Substitutions in a minibinder against a Cohnella SRPBCC family protein

The target is an SRPBCC family protein from Cohnella.

Target sequence: MEPGQWRIEAVTIERDADEVYEYAANPANFAEWATSFCLSVRENEAGWSIETTEGEMTLRFAERNPYGIMDHYVASADGPERPNHARVVPFGGGSRVIFTVFQAKDPLDLPLALGCRNVREDLQRLKSVLESEVSEGSRRIGEGKRRKAEDRKG

Starting binder sequence: SEDFFKEFVEKIKENGGDPEDAKAIAEQMHEAFEEQLEEAEGLSEKEKERIKRKLKNSFKSVKKADQDELKDKVEIFALRMHSIFISYLKKARQ

The two are predicted to dock like this:
């Protein structure tokens, strides 16, 4: 596999970048939008577990940061963490979410075109969820007192 | 020889919108795929088990899909099988 094969998928969301970041970088919300991959999410003593199209995995988001970096890492029980690189930036009166999709080295993983299709669908769902919540009322971001996502909010 | 898994993909994509029919075609495709996998001589038993496990997990998305998602999930599953066939089984059978 050539290391230069990759694509960028992106979506424009009519909400402030901070609001998008607080929602999308919260693992508790992952199953609401990343539905091409994630079937369910649950918090446990060790962190976050997800049921996925690749089997049971752990989910970890990049440490809270002011740059809108919402990279997340998934791992099966016997494998290393695999990164998913994404970022939210201000754009016009709202924000833009950017997601890089790399051709997997393992032929058993989705080919690049299908990975891109999945990411595009997930990003559209993220947009739909966030824009519906703004228009129909607030959803508490970072509400949990528990240790789901850190209570700096979660 | 002929790539008849491509024909399964085409049937799934062009099925008249009944997701349950598309699912049944994908299940037939999956069964045919596993028969060819078992008989492949260019793959180790470990590689065969890896492929089986990947497809089993991928099919969970189909089993869990809502009616309005089912057709799309079935298409992704079928395209994944076809991609693996191209990468591993088509060459091994030549």
């Amino acid at each position: 596999m050539e290391p230069g094969q990759w694509r960028i998928e992106a979506v424009t969301i009519e909400r402030d970048a901070d609001e998008v970041y607080e929602y999308a970088a919260n693992p508790a919300n992952f199953a609401e939008w990343a539905t091409s991959f994630c079937l369910s999410v649950r918090e446990n003593e060790a962190g976050w577990s997800i049921e996925t199209t690749e089997g049971e995995m752990t989910l970890r988001f990049a440490e809270r940061n002011p740059y809108g970096i919402m990279d997340h890492y998934v791992a099966s029980a016997d494998g290393p963490e695999r990164p998913n690189h994404a970022r939210v930036v201000p754009f016009g009166g709202g924000s833009r979410v950017i997601f890089t999709v790399f051709q997997a080295k393992d032929p058993l993983d989705l080919p690049l075109a299908l990975g891109c299709r999945n990411v595009r669908e997930d990003l559209q769902r993220l947009k739909s969820v966030l824009e519906s919540e703004v228009s129909e009322g607030s959803r508490r971001i970072g509400e949990g007192k528990r240790r789901k996502a850190e209570d700096r909010k979660g | 020889s002929e790539d008849f898994f491509k024909e399964f993909v085409e049937k799934i994509k062009e099925n008249g919108g009944d997701p349950e029919d598309a699912k049944a075609i994908a299940e037939q495709m999956h069964e045919a795929f596993e028969e060819q996998l078992e008989e492949a001589e260019g793959l180790s038993e470990k590689e065969k088990e890896r492929i089986k496990r990947k497809l089993k997990n991928s099919f969970k998305s189909v089993k869990k899909a809502d009616q309005d998602e089912l057709k799309d999930k079935v298409e992704i599953f079928a395209l994944r099988m076809h991609s693996i066939f191209i990468s591993y089984l088509k060459k091994a059978r030549q």

All structures and outcomes here are computed predictions rather than measurements.

1. The first candidate changes glutamate 69 to glutamine and lysine 73 to arginine in the binder's fourth helix. Glu69 has no stable contact, while Lys73 hydrogen-bonds to the backbone of target Thr35. With these substitutions, we see looser predicted binding, so the starting design remains the parent. Gln69 only grazes Thr35, and Arg73 trades the backbone bond for contact with target Ser36 and a salt bridge to Glu121. That trade may be unfavorable, but neither substitution is isolated.

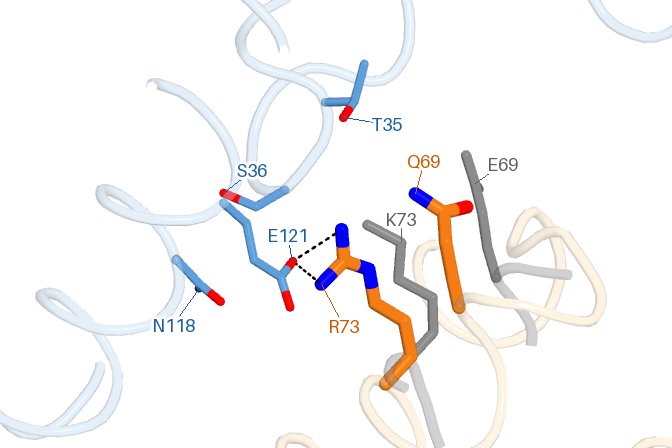
Lysine 73 to arginine and glutamate 69 to glutamine near target Thr35, Ser36 and Glu121, with old side chains gray, new ones orange and target residues blue. These views use one predicted model apiece and draw its polar contacts as dashes; the text goes by what most predictions agree on, which may be fewer bonds.

2. This candidate changes lysine 64 to arginine, arginine 80 to histidine and serine 87 to methionine. Lys64, in the third helix, contacts target Leu39 and Glu51. In the fourth, Arg80 pairs with target Glu54, hydrogen-bonds to the Leu108 backbone and touches Leu110, while Ser87 brushes Pro107. In predicted binding, the advantage goes to the candidate, which becomes the parent. Arg64 keeps the Glu51 salt bridge, and His80 gives up Glu54 but retains the other contacts and adds Asp109. Met87 rests against Pro107. A closer fit to this largely nonpolar target loop may explain the joint gain.

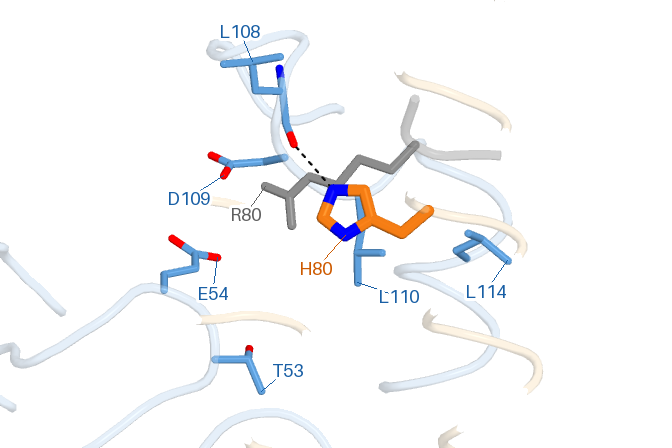
Arginine 80 to histidine, with target Glu54, Leu108, Asp109 and Leu110.

3. The substitutions are glutamate 69 to leucine, isoleucine 84 to tryptophan and methionine 87 to arginine. In the parent, Glu69 pairs with target Arg125, Ile84 lies against Leu108, and Met87 against Pro107. If these changes go ahead, the parent is predicted to be by far the better binder. The candidate cannot be placed reliably on the target. A lost salt bridge, or added bulk and charge beside the loop, could be responsible.

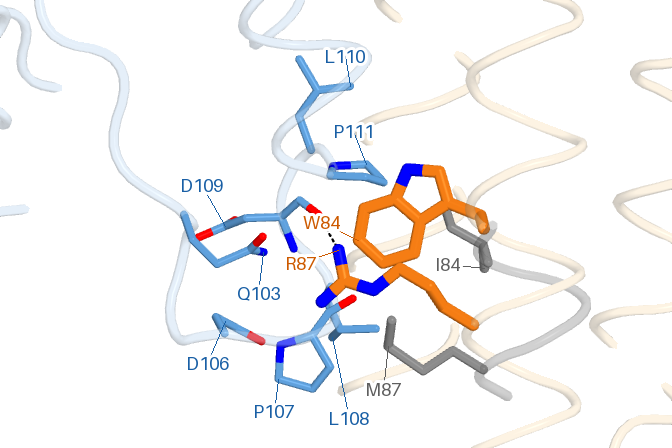
Methionine 87 to arginine and isoleucine 84 to tryptophan, near target Pro107 and Leu108.

4. The only substitution is aspartate 72 to serine, in the fourth helix. Asp72 forms a salt bridge with target Arg117 but also sits against the negatively charged Glu121. The candidate probably binds better, according to the prediction, and becomes the parent. Ser72 hydrogen-bonds to both residues. A neutral hydroxyl likely suits their opposite charges because it can engage each without repelling either.

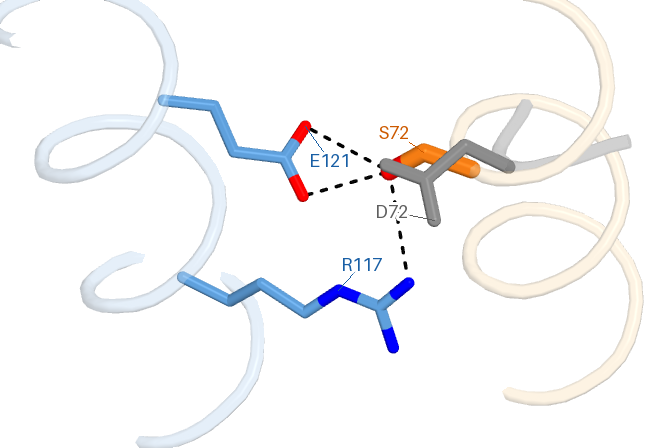
Aspartate 72 to serine, with target Arg117 and Glu121.

5. This candidate changes lysine 60 to arginine, glutamate 69 to aspartate and glutamate 75 to alanine. Lys60 contacts Leu39 and Glu51 on the target's strands, Glu69 engages target Thr35 and Arg125, and Glu75 pairs with Arg117. The predicted consequence is greatly weakened binding, and the parent stays. Arg60 loses Glu51, Asp69 loses Thr35, and Ala75 scarcely reaches Arg117, which also loses its bond to binder Ser72. These polar losses plausibly add up.

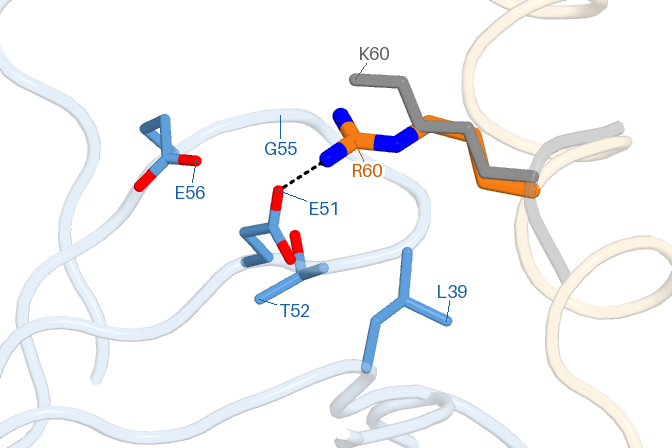
Lysine 60 to arginine, near target Leu39 and Glu51.

6. The substitutions are lysine 54 to leucine, serine 58 to proline and serine 83 to aspartate. Lys54 pairs with target Asp106 and Asp109 and leans on Leu108, Ser58 grazes Thr53, and Ser83 touches Pro111. Introducing them gives much looser predicted binding, so the parent is retained. No dependable binding arrangement emerges. Leucine cannot form the salt bridges, proline may distort the third helix, and aspartate adds charge near an acidic loop, so any could contribute.

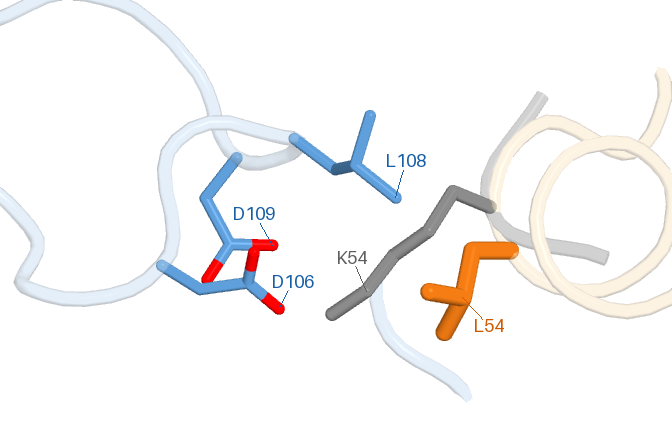
Lysine 54 to leucine, with the candidate laid onto the parent's pose beside target Asp106, Leu108 and Asp109.

7. This candidate changes only isoleucine 76 to aspartate. Ile76, in the fourth helix, rests against Arg117 on a target helix. The predicted comparison strongly favors the parent. The model finds no convincing placement for the candidate. Although aspartate could in principle pair with arginine, this position probably needs a nonpolar surface, and burying a charge here would be costly.

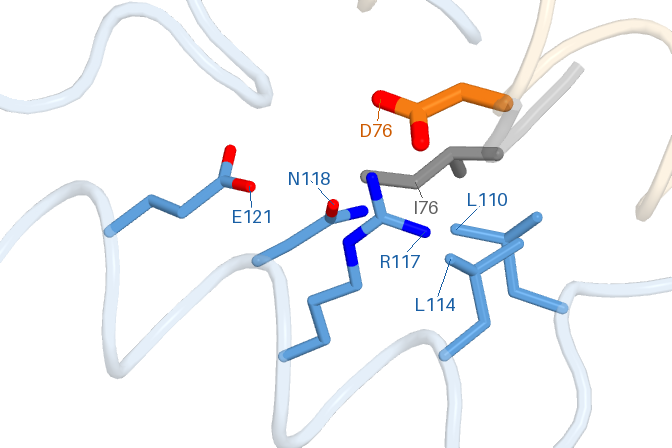
Isoleucine 76 to aspartate, near target Leu110, Leu114 and Arg117.

8. The substitutions are aspartate 3 to glutamate, glutamate 69 to glutamine and isoleucine 84 to alanine. Asp3, in a binder loop, has no persistent contact. Glu69 engages target Thr35 and Arg125, and Ile84 meets Leu108. With these changes, the parent is expected to remain much the better binder. The candidate's position on the target is uncertain. Reduced cover for Leu108 is a plausible cause, though alanine is not tested alone.

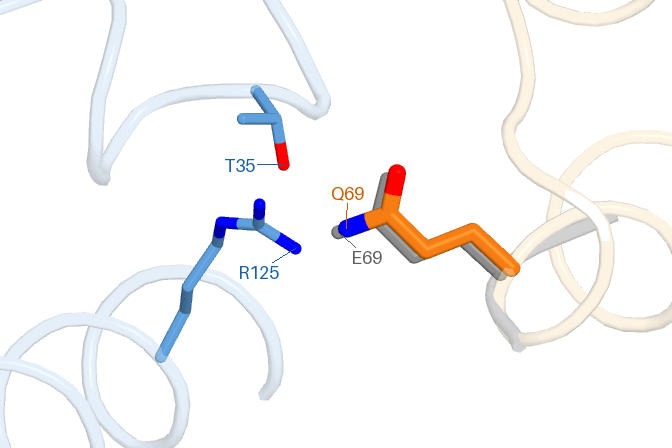
Glutamate 69 to glutamine, with the candidate laid onto the parent's pose beside target Thr35 and Arg125.

9. This candidate changes serine 61 to alanine and glutamate 69 to glutamine. Ser61, in the third helix, lightly touches target Leu39 and Thr53, while Glu69 hydrogen-bonds to Thr35 and pairs with Arg125. The prediction is that the candidate probably binds better, and it becomes the parent. Ala61 skims target Ser36 and Thr53, and Gln69 hydrogen-bonds to Thr35 and Arg125. Binder Lys73 gains a bond to Ser36, and Ile76 reaches target Leu110. The pair may seat the binder more closely. Gln69 also appears in candidates 1 and 8, so it does not guarantee a gain.

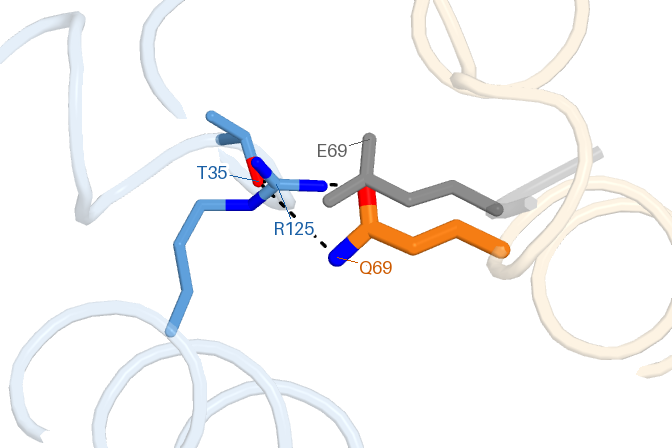
Glutamate 69 to glutamine, with target Thr35 and Arg125.

10. The substitutions are lysine 73 to arginine and leucine 79 to valine. Lys73 hydrogen-bonds to target Ser36 and Asn118 and pairs with Glu121, while Leu79 lies against Leu114. The computed consequence is weakened binding, leaving the parent in place. Arg73 adds a salt bridge to target Asp122 but loses both hydrogen bonds. Val79 still meets Leu114, while binder Ile76 loses Leu110. As in candidate 1, arginine may fit this polar site less well than lysine, though the shorter valine could also matter.

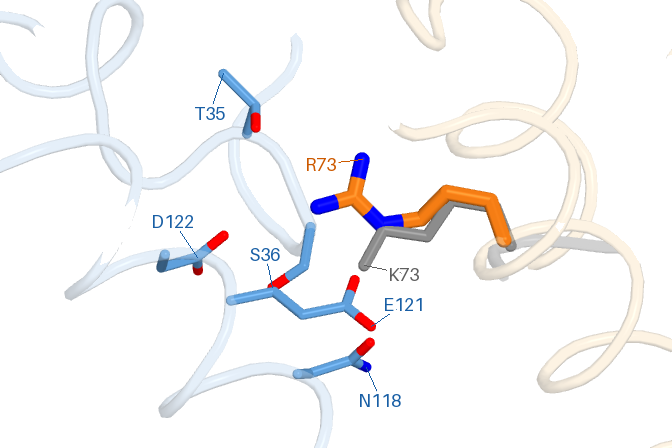
Lysine 73 to arginine, with target Ser36, Asn118, Glu121 and Asp122.

11. This candidate changes arginine 64 to lysine and isoleucine 76 to asparagine. Arg64 contacts target Leu39, Glu51 and the like-charged Arg152, and Ile76 rests on Leu110 and Arg117. Once both are introduced, predicted binding is far looser, and the parent is kept. Lys64 retains Leu39 and Glu51. Asn76 exchanges its packing for a hydrogen bond to target Asn118, and binder Lys73 loses its bond to Ser36. Even an uncharged polar group seems a poor replacement for isoleucine.

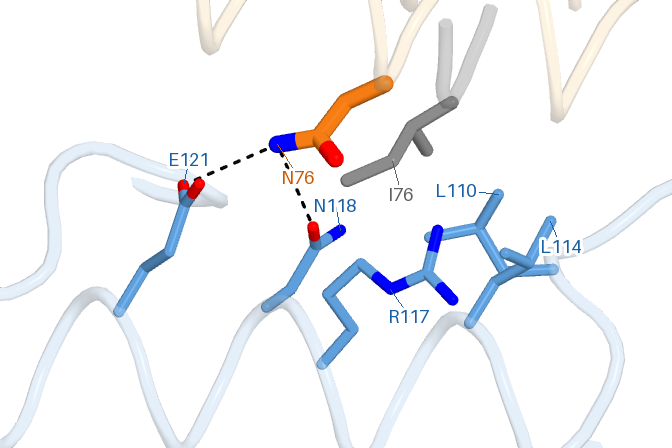
Isoleucine 76 to asparagine, with target Leu110, Arg117 and Asn118.

12. The substitutions are lysine 73 to arginine and isoleucine 76 to aspartate. Lys73 engages target Ser36, Asn118 and Glu121, and Ile76 covers Leu110 and Arg117. The parent holds a large advantage in predicted binding. No reliable complex is obtained, likely because of Asp76, which has that effect alone in candidate 7.

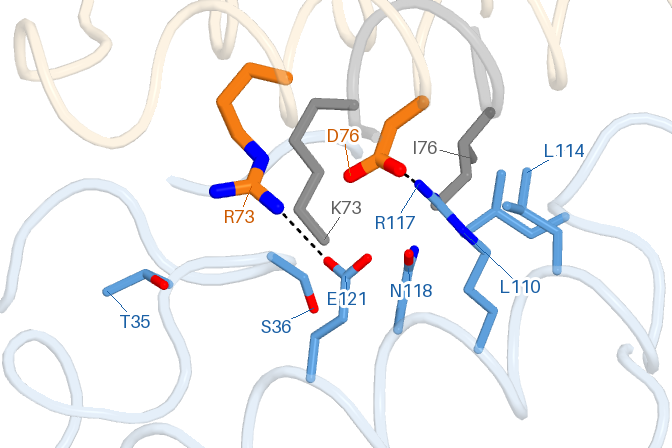
Lysine 73 to arginine and isoleucine 76 to aspartate, near target Ser36, Leu110, Arg117 and Glu121.

13. This candidate changes asparagine 57 to alanine, arginine 64 to lysine and isoleucine 76 to aspartate. Asn57 touches target Glu54, Arg64 meets Leu39, Glu51 and Arg152, and Ile76 contacts Leu110 and Arg117. If these are made, the parent is predicted to stay far ahead. The candidate's placement is unresolved, and Asp76 could account for this without the other substitutions.

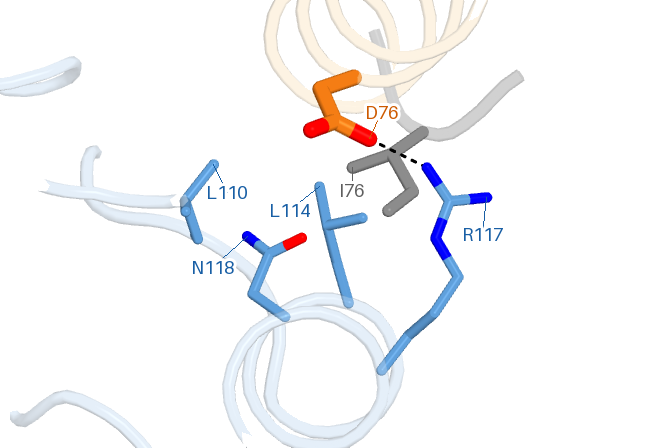
Isoleucine 76 to aspartate, near target Leu110, Arg117 and Asn118.

14. The substitutions are isoleucine 76 to aspartate and serine 83 to glutamine. Ile76 sits against target Leu110 and Arg117, while Ser83 only brushes Pro111. The model indicates that this candidate probably binds far worse, so it is not carried forward. Its contacts cannot be assigned with confidence, and Gln83 apparently fails to offset the charge at position 76.

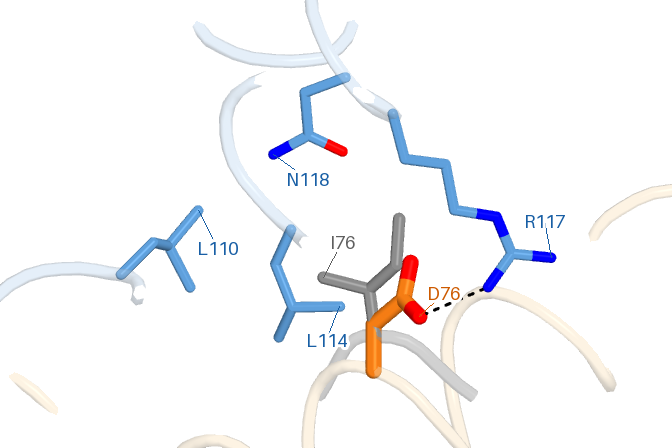
Isoleucine 76 to aspartate, beside target Leu110, Leu114 and Arg117.

15. This candidate changes histidine 80 to leucine, histidine 82 to glutamine and isoleucine 84 to alanine. His80 hydrogen-bonds to the backbone of target Leu108 and touches Asp109 and Leu110. His82 has no lasting contact, and Ile84 lies against Leu108. The predicted consequence is sharply weakened binding, and the parent stands. No trustworthy arrangement is found. Leucine's side chain cannot make the hydrogen bond and alanine offers less surface, so the hold on Leu108 probably suffers twice.

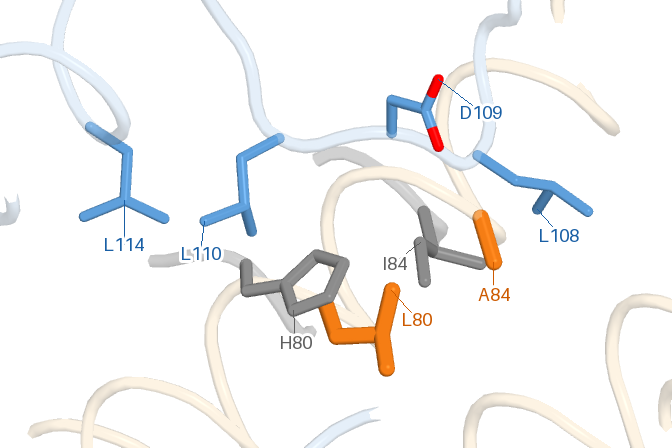
Histidine 80 to leucine and isoleucine 84 to alanine, near target Leu108, Asp109 and Leu110.

Candidate 9 is the best design overall, with a confidently modelled interface and far better predicted binding than the start. It carries Ala61, Arg64, Gln69, Ser72, His80 and Met87.

Final binder sequence: SEDFFKEFVEKIKENGGDPEDAKAIAEQMHEAFEEQLEEAEGLSEKEKERIKRKLKNSFKAVKRADQDQLKSKVEIFALHMHSIFIMYLKKARQ

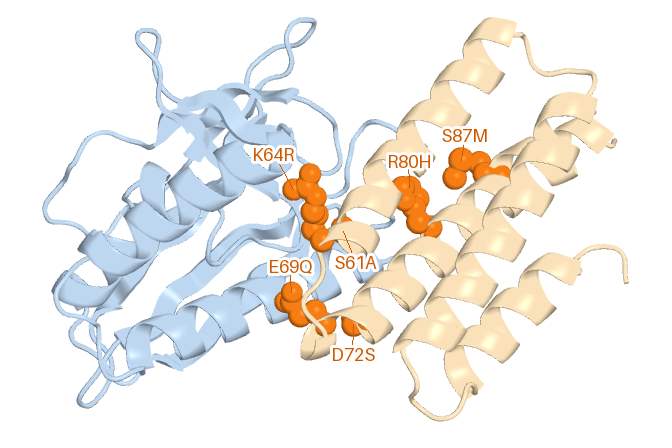
The final complex, with the target pale blue, the binder pale orange and side chains that differ from the start as orange spheres.

The predictions favor a binder that covers the target's Pro107, Leu108, Leu110 and Leu114 with nonpolar surface, supplied by Ile51, Ile76, Leu79, Ile84, Met87 and Tyr88. Along that loop, they favor a hydrogen-bond donor at binder position 80 for the Leu108 backbone, and positive residues at 50 and 54 for the target's aspartates.

Against the target's charged helix, the preferred binder residues are neutral Ser72 between Arg117 and Glu121, Lys73 toward Asn118 and Glu121, and Glu75 toward Arg117. Binder Gln69 links target Thr35 and Arg125, while Arg64 pairs with Glu51.

The clearest things to avoid are aspartate at 76 and at 72, the only positions tested singly. Asparagine at 76, arginine at 73, and alanine or tryptophan at 84 also accompany weaker predicted binding, although always alongside other substitutions.